The starting design is an 83-residue minibinder that lays its second helix across strands and loops of a PemK-like protein from Actinomycetes, with its first and third helices adding flanking contacts. All structures and outcomes here are computed predictions, unsupported by any affinity measurement.

Target sequence: MEDYRGDGVVDYAPKPDGKPDTGEIVWTWVAFEDEPGQGKDRPVLLIGHDGPWLLGLMLTSKDHVQGSAVEPDSGRDYVDVGSGTWDAKQRPSEARVDRILRIDPEKIRREGSVLSAQEFQGVAEALRRRHGWR

Starting binder sequence: MSEEEKLLAENKYFMTLGQAGISRLEKYDYSLPRRRRIINEIYAILFVLNDNDATEYAKEIAEVTALANKFYDELKAAEKAAQ

Computed backbone of the complex, before any changes:
């Protein structure tokens, strides 16, 4: 699945229905940027739709982002998303806003962790700033 | 303890917890809500290992991830059948 590069619309619509909805944190396979035939399962925040596809952002902890493992000038851009049960250490997390994933809803696992509307608004503002989204 | 030693100890601890979570699901016939909690705890543990880039456990992480995914799929089927 190629990454999303269009002019998207951010949508916050979590539902307690066992289906993957925007605002939720899910677990799904993500291709490596440089090796699209390879990848691994990663935590992802759902932020919108592209037709039948969900759009998502990869999550990581703030400790990881501030560590020396992130190369300078990578083009990577992050926004705070707060803490929650998706992390067994409940550390503050960030969402990577420069790479927008397209995700098959039928291949998503783990439903239940949800950002608050306030936390999600920070993500939406970052996406609008980074990509010109509405 | 050095920062590297702390990270290795942490990765060992969370890898052990993830494997124990899988073992509990294999051994016991929990209620559906309790199975869901255990599976979600395993994913939260995998978040830590993924975030730490615990490459020394790459094989074990892949195995636990595959089993967590399998148990999740079984849980979803069982929940649907109970509706």
């Amino acid at each position: 699945m190629e990454d999303y590069r269009g002019d998207g619309v951010v949508d916050y619509a979590p539902k307690p229905d066992g289906k993957p909805d925007t605002g939720e944190i899910v677990w799904t396979w993500v291709a490596f940027e440089d090796e699209p035939g390879q990848g691994k399962d990663r935590p992802v925040l759902l932020i919108g739709h592209d037709g039948p596809w969900l759009l998502g952002l990869m999550l990581t902890s703030k400790d990881h982002v501030q560590g020396s493992a992130v190369e300078p000038d990578s083009g990577r851009d992050y926004v705070d998303v707060g803490s929650g049960t998706w992390d067994a250490k409940q550390r503050p997390s960030e969402a990577r806003v420069d790479r927008i994933l397209r995700i098959d809803p039928e291949k998503i696992r783990r439903e239940g962790s949800v950002l608050s509307a306030q936390e999600f608004q920070g993500v939406a503002e970052a996406l609008r700033r980074r990509h010109g989204w509405r | 303890m050095s920062e590297e030693e702390k990270l290795l100890a942490e990765n060992k601890y969370f890898m052990t917890l993830g494997q124990a979570g899988i073992s509990r699901l294999e051994k016991y016939d929990y209620s559906l809500p309790r199975r869901r909690r255990i599976i979600n705890e395993i994913y939260a543990i995998l978040f830590v290992l993924n975030d730490n880039d615990a490459t020394e456990y790459a094989k074990e992480i892949a195995e636990v991830t595959a089993l967590a995914n399998k148990f999740y799929d079984e849980l979803k089927a069982a929940e649907k059948a109970a509706q």

On helix 2, binder Ala44 and Val48 meet the target loop around Ala88. Binder Phe47 rests against target Pro43, Leu59, Thr60, Trp86 and Asp87, while binder Asp51 makes polar contacts nearby. Helix 1 reaches target Lys89, and helix 3 lies along target Arg109. Each trial alters the working design, the best binder so far.

## Trial 1: Ala44 and Tyr72

Together, p.Ala44Tyr and p.Tyr72Gln are predicted to destabilize the complex greatly. Binder Ala44 sits close enough to target Ala88 for a backbone hydrogen bond, so a ring may not fit. The variant cannot be placed reliably, however, and losing binder Tyr72 from target Arg109 and Arg110 could also matter.

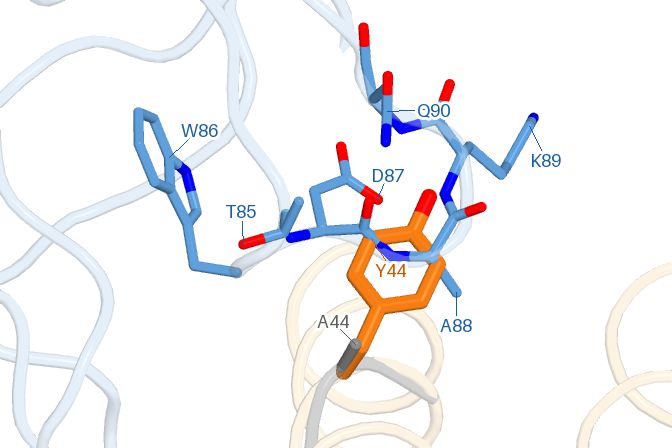
Overlaid on the earlier pose, p.Ala44Tyr appears near target Asp87 and Ala88 (old side chain gray, new orange, target residues blue). Dashes in these pictures mark polar contacts in a single prediction; the text follows the consensus of the predictions, so the two can differ.

## Trial 2: Ala44 and Val48

Strong destabilization is predicted for p.Ala44Met with p.Val48Ala. No dependable binding geometry emerges. Methionine may crowd target Asp87 and Ala88, while alanine would offer target Lys89 less packing surface than valine.

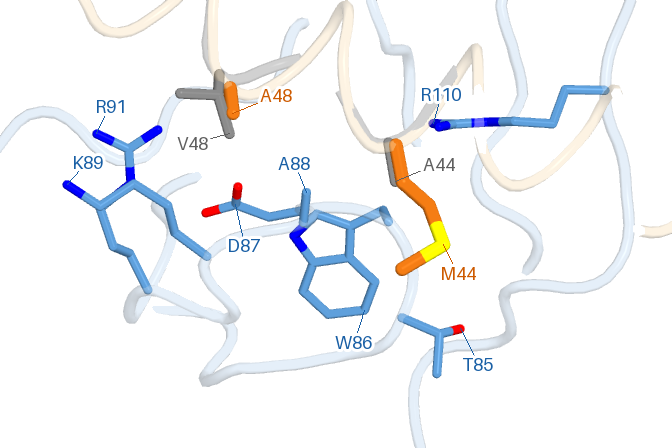
Target Asp87, Ala88 and Lys89 accompany p.Ala44Met and p.Val48Ala.

## Trial 3: Phe14 and Phe47

The substitutions p.Phe14Tyr and p.Phe47Glu leave predicted stability about the same and are not kept. Binder Tyr14 preserves the packing against target Ala88 and Lys89. Binder Glu47 loses target Leu59 and Thr60 and sits near the like-charged Asp87, but a new salt bridge to target Arg42 may compensate.

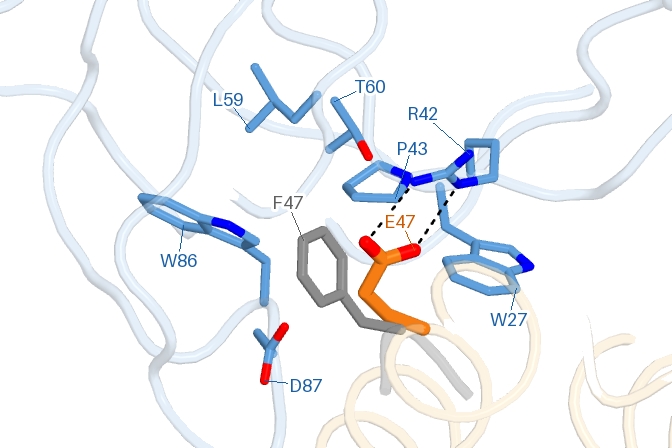
Here p.Phe47Glu appears with target Arg42, Pro43 and Asp87.

## Trial 4: Tyr72 and Asp73

Combining p.Tyr72Asn with p.Asp73Trp is predicted to destabilize the complex. The shorter binder Asn72 only grazes target Arg109 and Arg110. Binder Trp73 gives up the salt bridge to target Arg109 and, despite its size, scarcely reaches target Ile108.

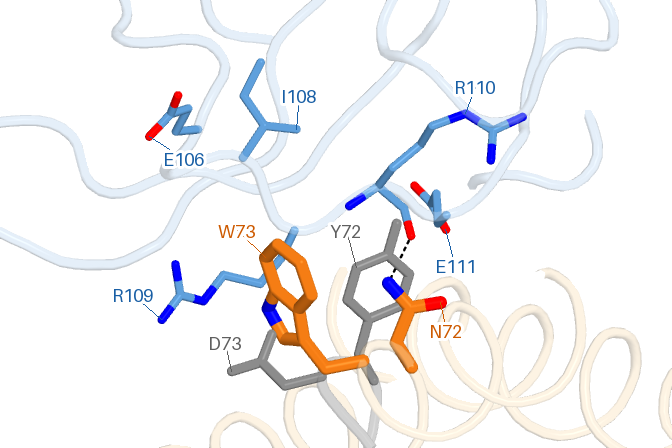
Target Ile108, Arg109 and Arg110 are drawn with p.Tyr72Asn and p.Asp73Trp.

## Trial 5: Leu46 and Phe47

With p.Leu46Lys and p.Phe47Lys, the prediction is severe destabilization. The original side chains cover a largely nonpolar patch that includes target Trp27, Pro43 and Leu59. Burying two positive charges there is plausibly costly, although the variant's placement is too uncertain to show this.

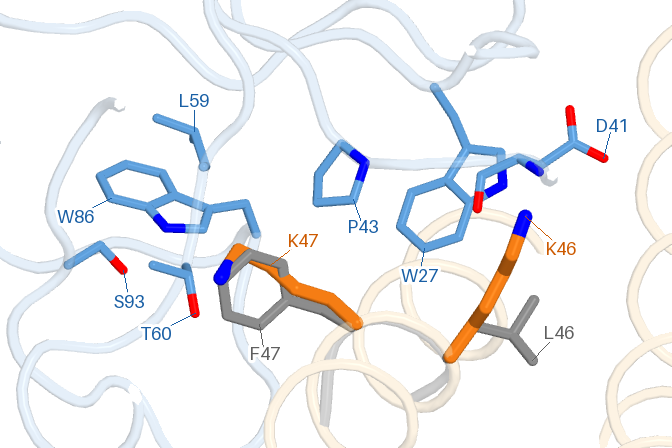
Superimposed on the earlier pose, p.Leu46Lys and p.Phe47Lys appear with target Trp27, Pro43 and Leu59.

## Trial 6: Glu10 and Phe47

The pair p.Glu10Ser and p.Phe47Val is predicted to destabilize the complex sharply. Serine cannot replace binder Glu10's salt bridge to target Lys89, and valine lacks the reach of the phenyl ring. Without a trustworthy model of the bound variant, neither explanation can be checked.

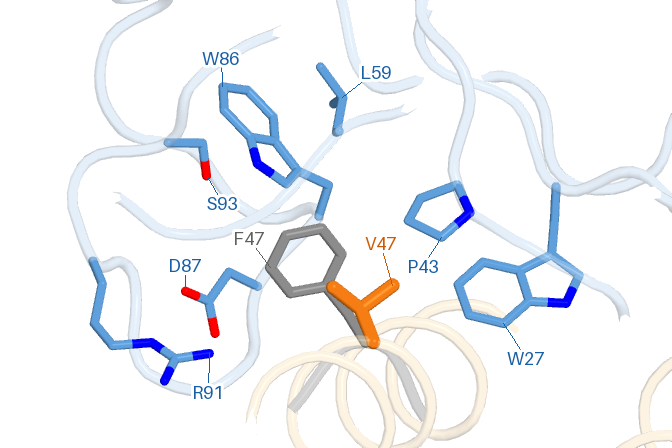
The earlier pose frames p.Phe47Val with target Pro43, Leu59 and Trp86.

## Trial 7: Lys27 and Ala62

Introducing p.Lys27His and p.Ala62Asp is predicted to stabilize the complex, and both enter the working design. These positions, on helices 1 and 3 respectively, make no persistent target contact before or after, so the contacts do not explain the gain.

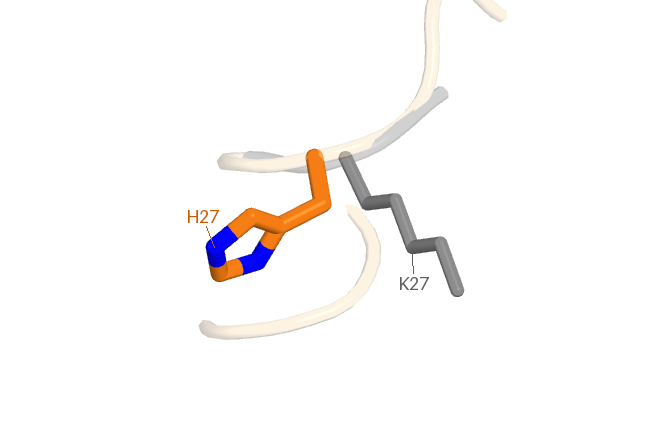
No target residue lies close enough to be drawn with p.Lys27His.

## Trial 8: Ala44 and Phe47

For p.Ala44Asp with p.Phe47Glu, a large destabilization is predicted. The binder docks differently: both positions leave the target loop around Trp86 and form salt bridges with target Arg76, and binder Asp44 also pairs with target Arg96. Two acids may be poorly tolerated beside target Asp87, and new salt bridges elsewhere need not signal improvement.

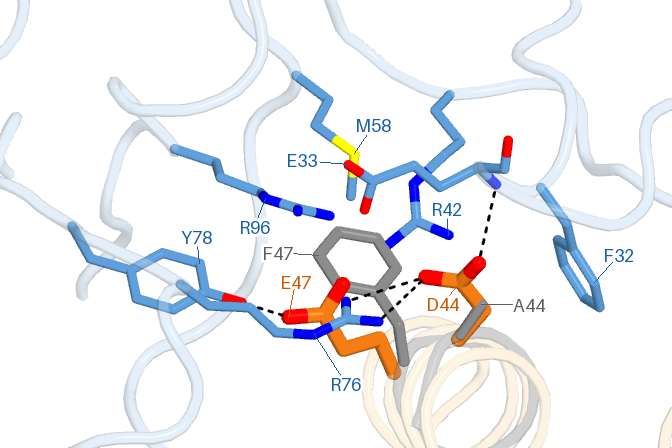
With the old binder laid onto the new pose, p.Ala44Asp and p.Phe47Glu appear near target Arg76, Tyr78 and Arg96.

## Trial 9: Val48 and Asp51

The substitutions p.Val48Phe and p.Asp51Tyr are predicted to destabilize the complex greatly. Binder Asp51 hydrogen-bonds to target Thr60, Ser61 and His64 and forms a salt bridge with target Arg91, whereas tyrosine offers only packing. Losing that network is a likely cause, though binder Phe48 also trades target Ala88 for Arg91.

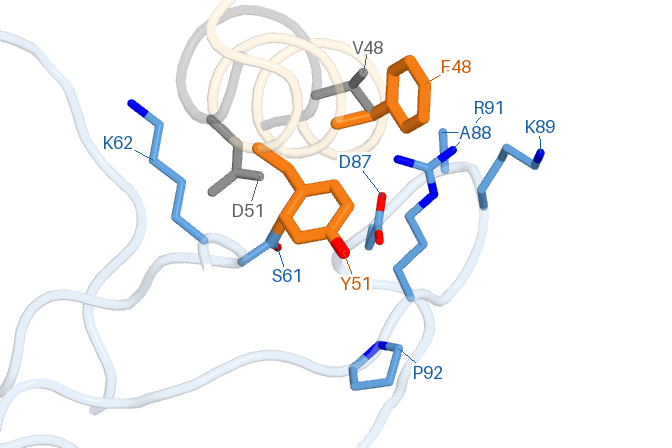
Target Ser61, Lys89 and Arg91 are shown with p.Val48Phe and p.Asp51Tyr.

## Trial 10: Tyr43 and Phe47

Destabilization is predicted when p.Tyr43Leu accompanies p.Phe47Ile. Binder Leu43 still meets target Trp27, but binder Ile47 touches only target Trp27 and Pro43. Hydrogen bonds from binder Asn50 to target Lys40, and from binder Asp51 to target Thr60 and Ser61, also disappear, suggesting that the helix seats less well.

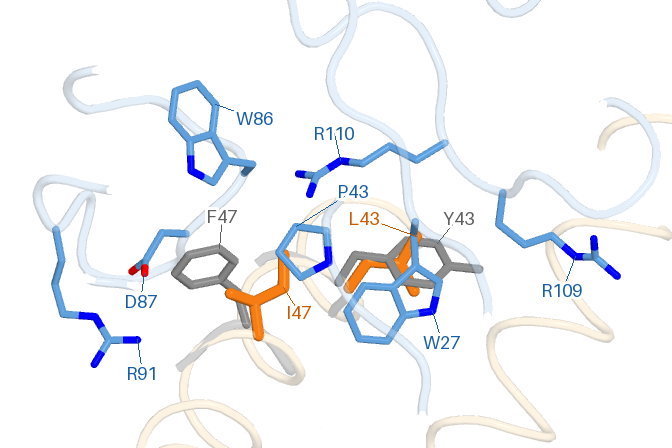
This view shows p.Tyr43Leu and p.Phe47Ile with target Trp27 and Pro43.

## Trial 11: Asn40 and Asn52

Predicted stability is essentially unchanged by p.Asn40Asp and p.Asn52His, so the working design stands. Both positions remain peripheral, the first brushing target Arg110 and the second target Arg91. Contacts gained and lost elsewhere may cancel out.

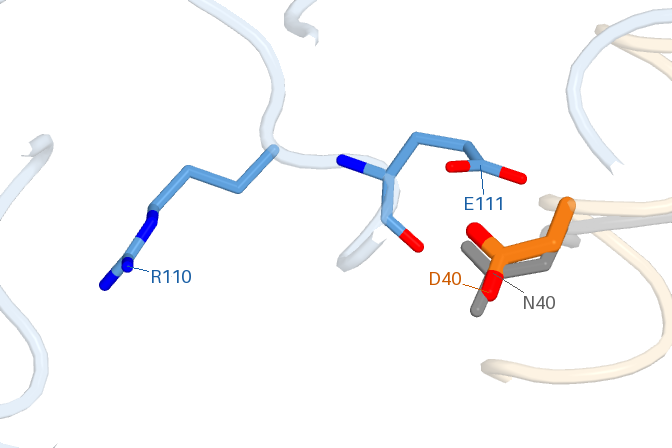
Target Arg110 and Glu111 appear beside p.Asn40Asp.

## Trial 12: Val48 and Asn69

Jointly, p.Val48Gln and p.Asn69Trp are predicted to destabilize the complex. Binder Gln48 gains a hydrogen bond to target Arg91, and binder Trp69 adds one to target Asp41 along with broader packing. The losses may matter more, including binder position 48's contact with target Ala88, but the contacts give no clear answer.

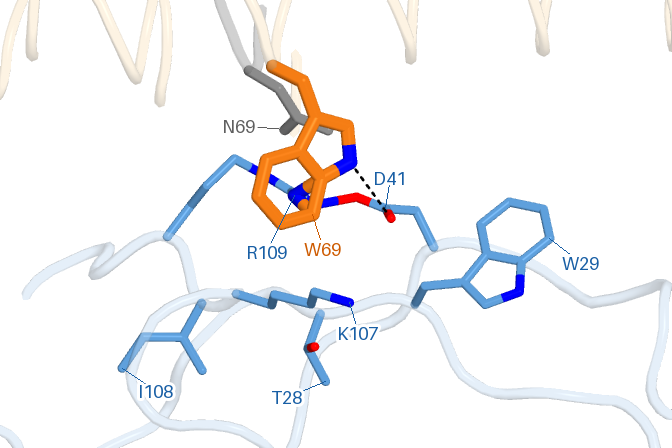
Here p.Asn69Trp is drawn with target Asp41, Lys107, Ile108 and Arg109.

## Trial 13: Phe47 and Asn69

Neither stabilization nor destabilization is evident in the prediction for p.Phe47Ser with p.Asn69Arg, and the pair is set aside. Binder Ser47 sheds most of the ring's packing but hydrogen-bonds to the backbone of target Trp86. Binder Arg69 forms a salt bridge with target Asp41, although it lies near the positive target Arg109. The polar gains may offset the lost packing.

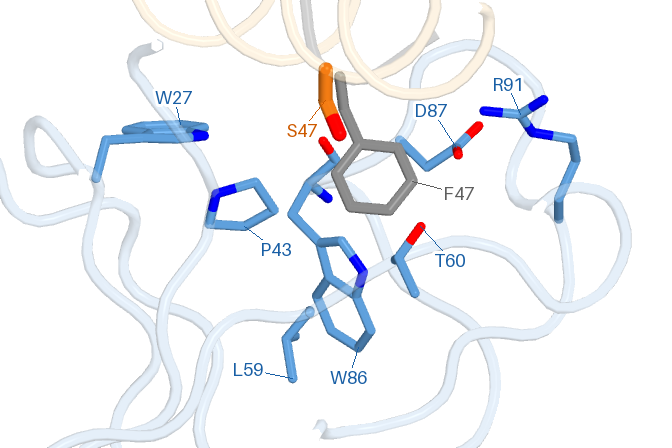
Target Pro43, Leu59 and Trp86 accompany p.Phe47Ser.

## Trial 14: Tyr72 and Asp73

Pairing p.Tyr72Asn with p.Asp73Ser is predicted to destabilize the complex. As in trial 4, packing against target Arg109 and Arg110 fades and the salt bridge vanishes. Small and large replacements for binder Asp73 fare alike, which points to these shared losses more than to crowding.

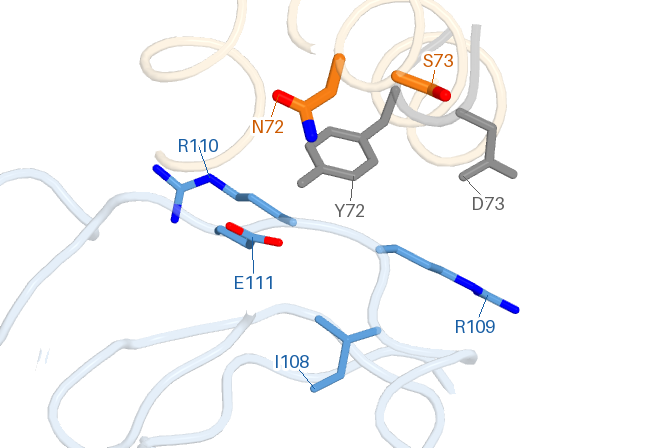
This view shows p.Tyr72Asn and p.Asp73Ser with target Arg109 and Arg110.

## Trial 15: Ala44 and Phe47

The prediction for p.Ala44Leu with p.Phe47Leu is a strongly destabilized complex. No reliable pose is found, although both residues stay nonpolar. Every variant that enlarges binder Ala44 fares very poorly, suggesting little room against target Trp86, Asp87 and Ala88, though each also carries a second substitution.

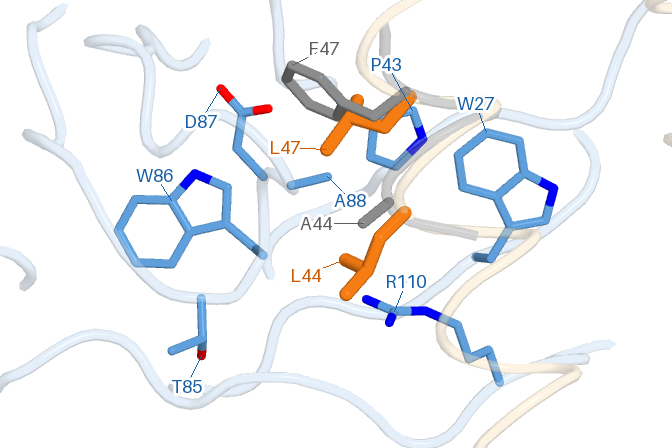
Target Trp86, Asp87 and Ala88 are drawn with p.Ala44Leu and p.Phe47Leu.

## Trial 16: Asn50 and Thr65

Together, p.Asn50Ile and p.Thr65Asn are predicted to stabilize the complex, and both are kept. Binder Ile50 replaces a hydrogen bond to target Lys40 with packing, plausibly using the lysine's hydrocarbon stem. Binder Asn65 retains contact with target Asp41 and adds a hydrogen bond to it. Either change, or both, could supply the gain.

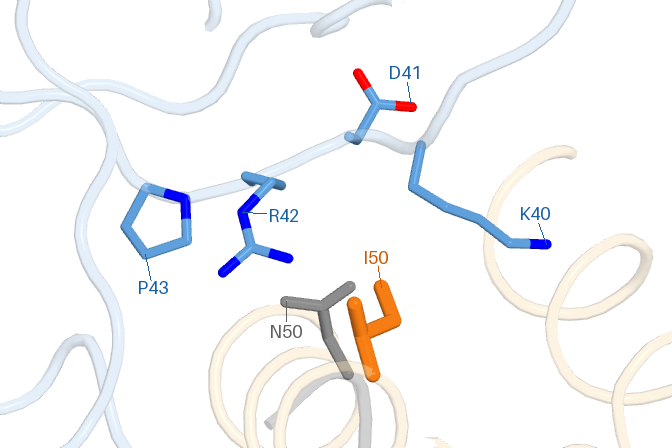
Here p.Asn50Ile appears with target Lys40 and Asp41.

## What the target favors

The trial 16 variant is the best overall. It carries p.Lys27His, p.Asn50Ile, p.Ala62Asp and p.Thr65Asn, and its complex, modelled with confidence, is predicted to be far more stable than the starting one.

Final binder sequence: MSEEEKLLAENKYFMTLGQAGISRLEHYDYSLPRRRRIINEIYAILFVLIDNDATEYAKEIDEVNALANKFYDELKAAEKAAQ

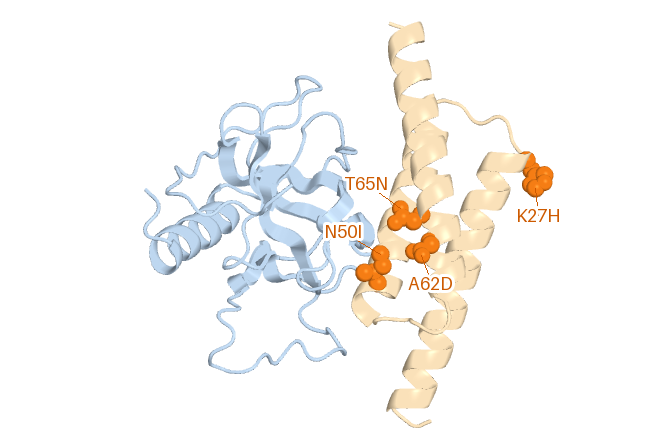
The final complex shows the target in pale blue, the binder in pale orange and the substituted side chains as orange spheres.

Because substitutions come in pairs, individual preferences are inferences. On helix 2, the predictions favor a small Ala44 and a compact, nonpolar Val48 against target Ala88, and an acidic Asp51 facing target Thr60, Ser61 and Arg91. Binder Phe47 packs broadly, yet glutamate or serine is tolerated in variants that gain polar contacts.

Around this core, the favored binder offers target Lys40 a nonpolar Ile50 and, in the final model, a salt bridge from Asp62. Binder Asn65 and Asn69 hydrogen-bond to target Asp41. An aromatic ring and an acid serve each flank: binder Phe14 and Glu10 at target Lys89, and binder Tyr72 and Asp73 at target Arg109. The predictions disfavor enlarging binder position 44, adding bulk at 48 and 51, placing lysines at 46 and 47, or removing the ring and acid at 72 and 73. Aliphatic replacements for binder Phe47 also appear only in variants predicted to be less stable.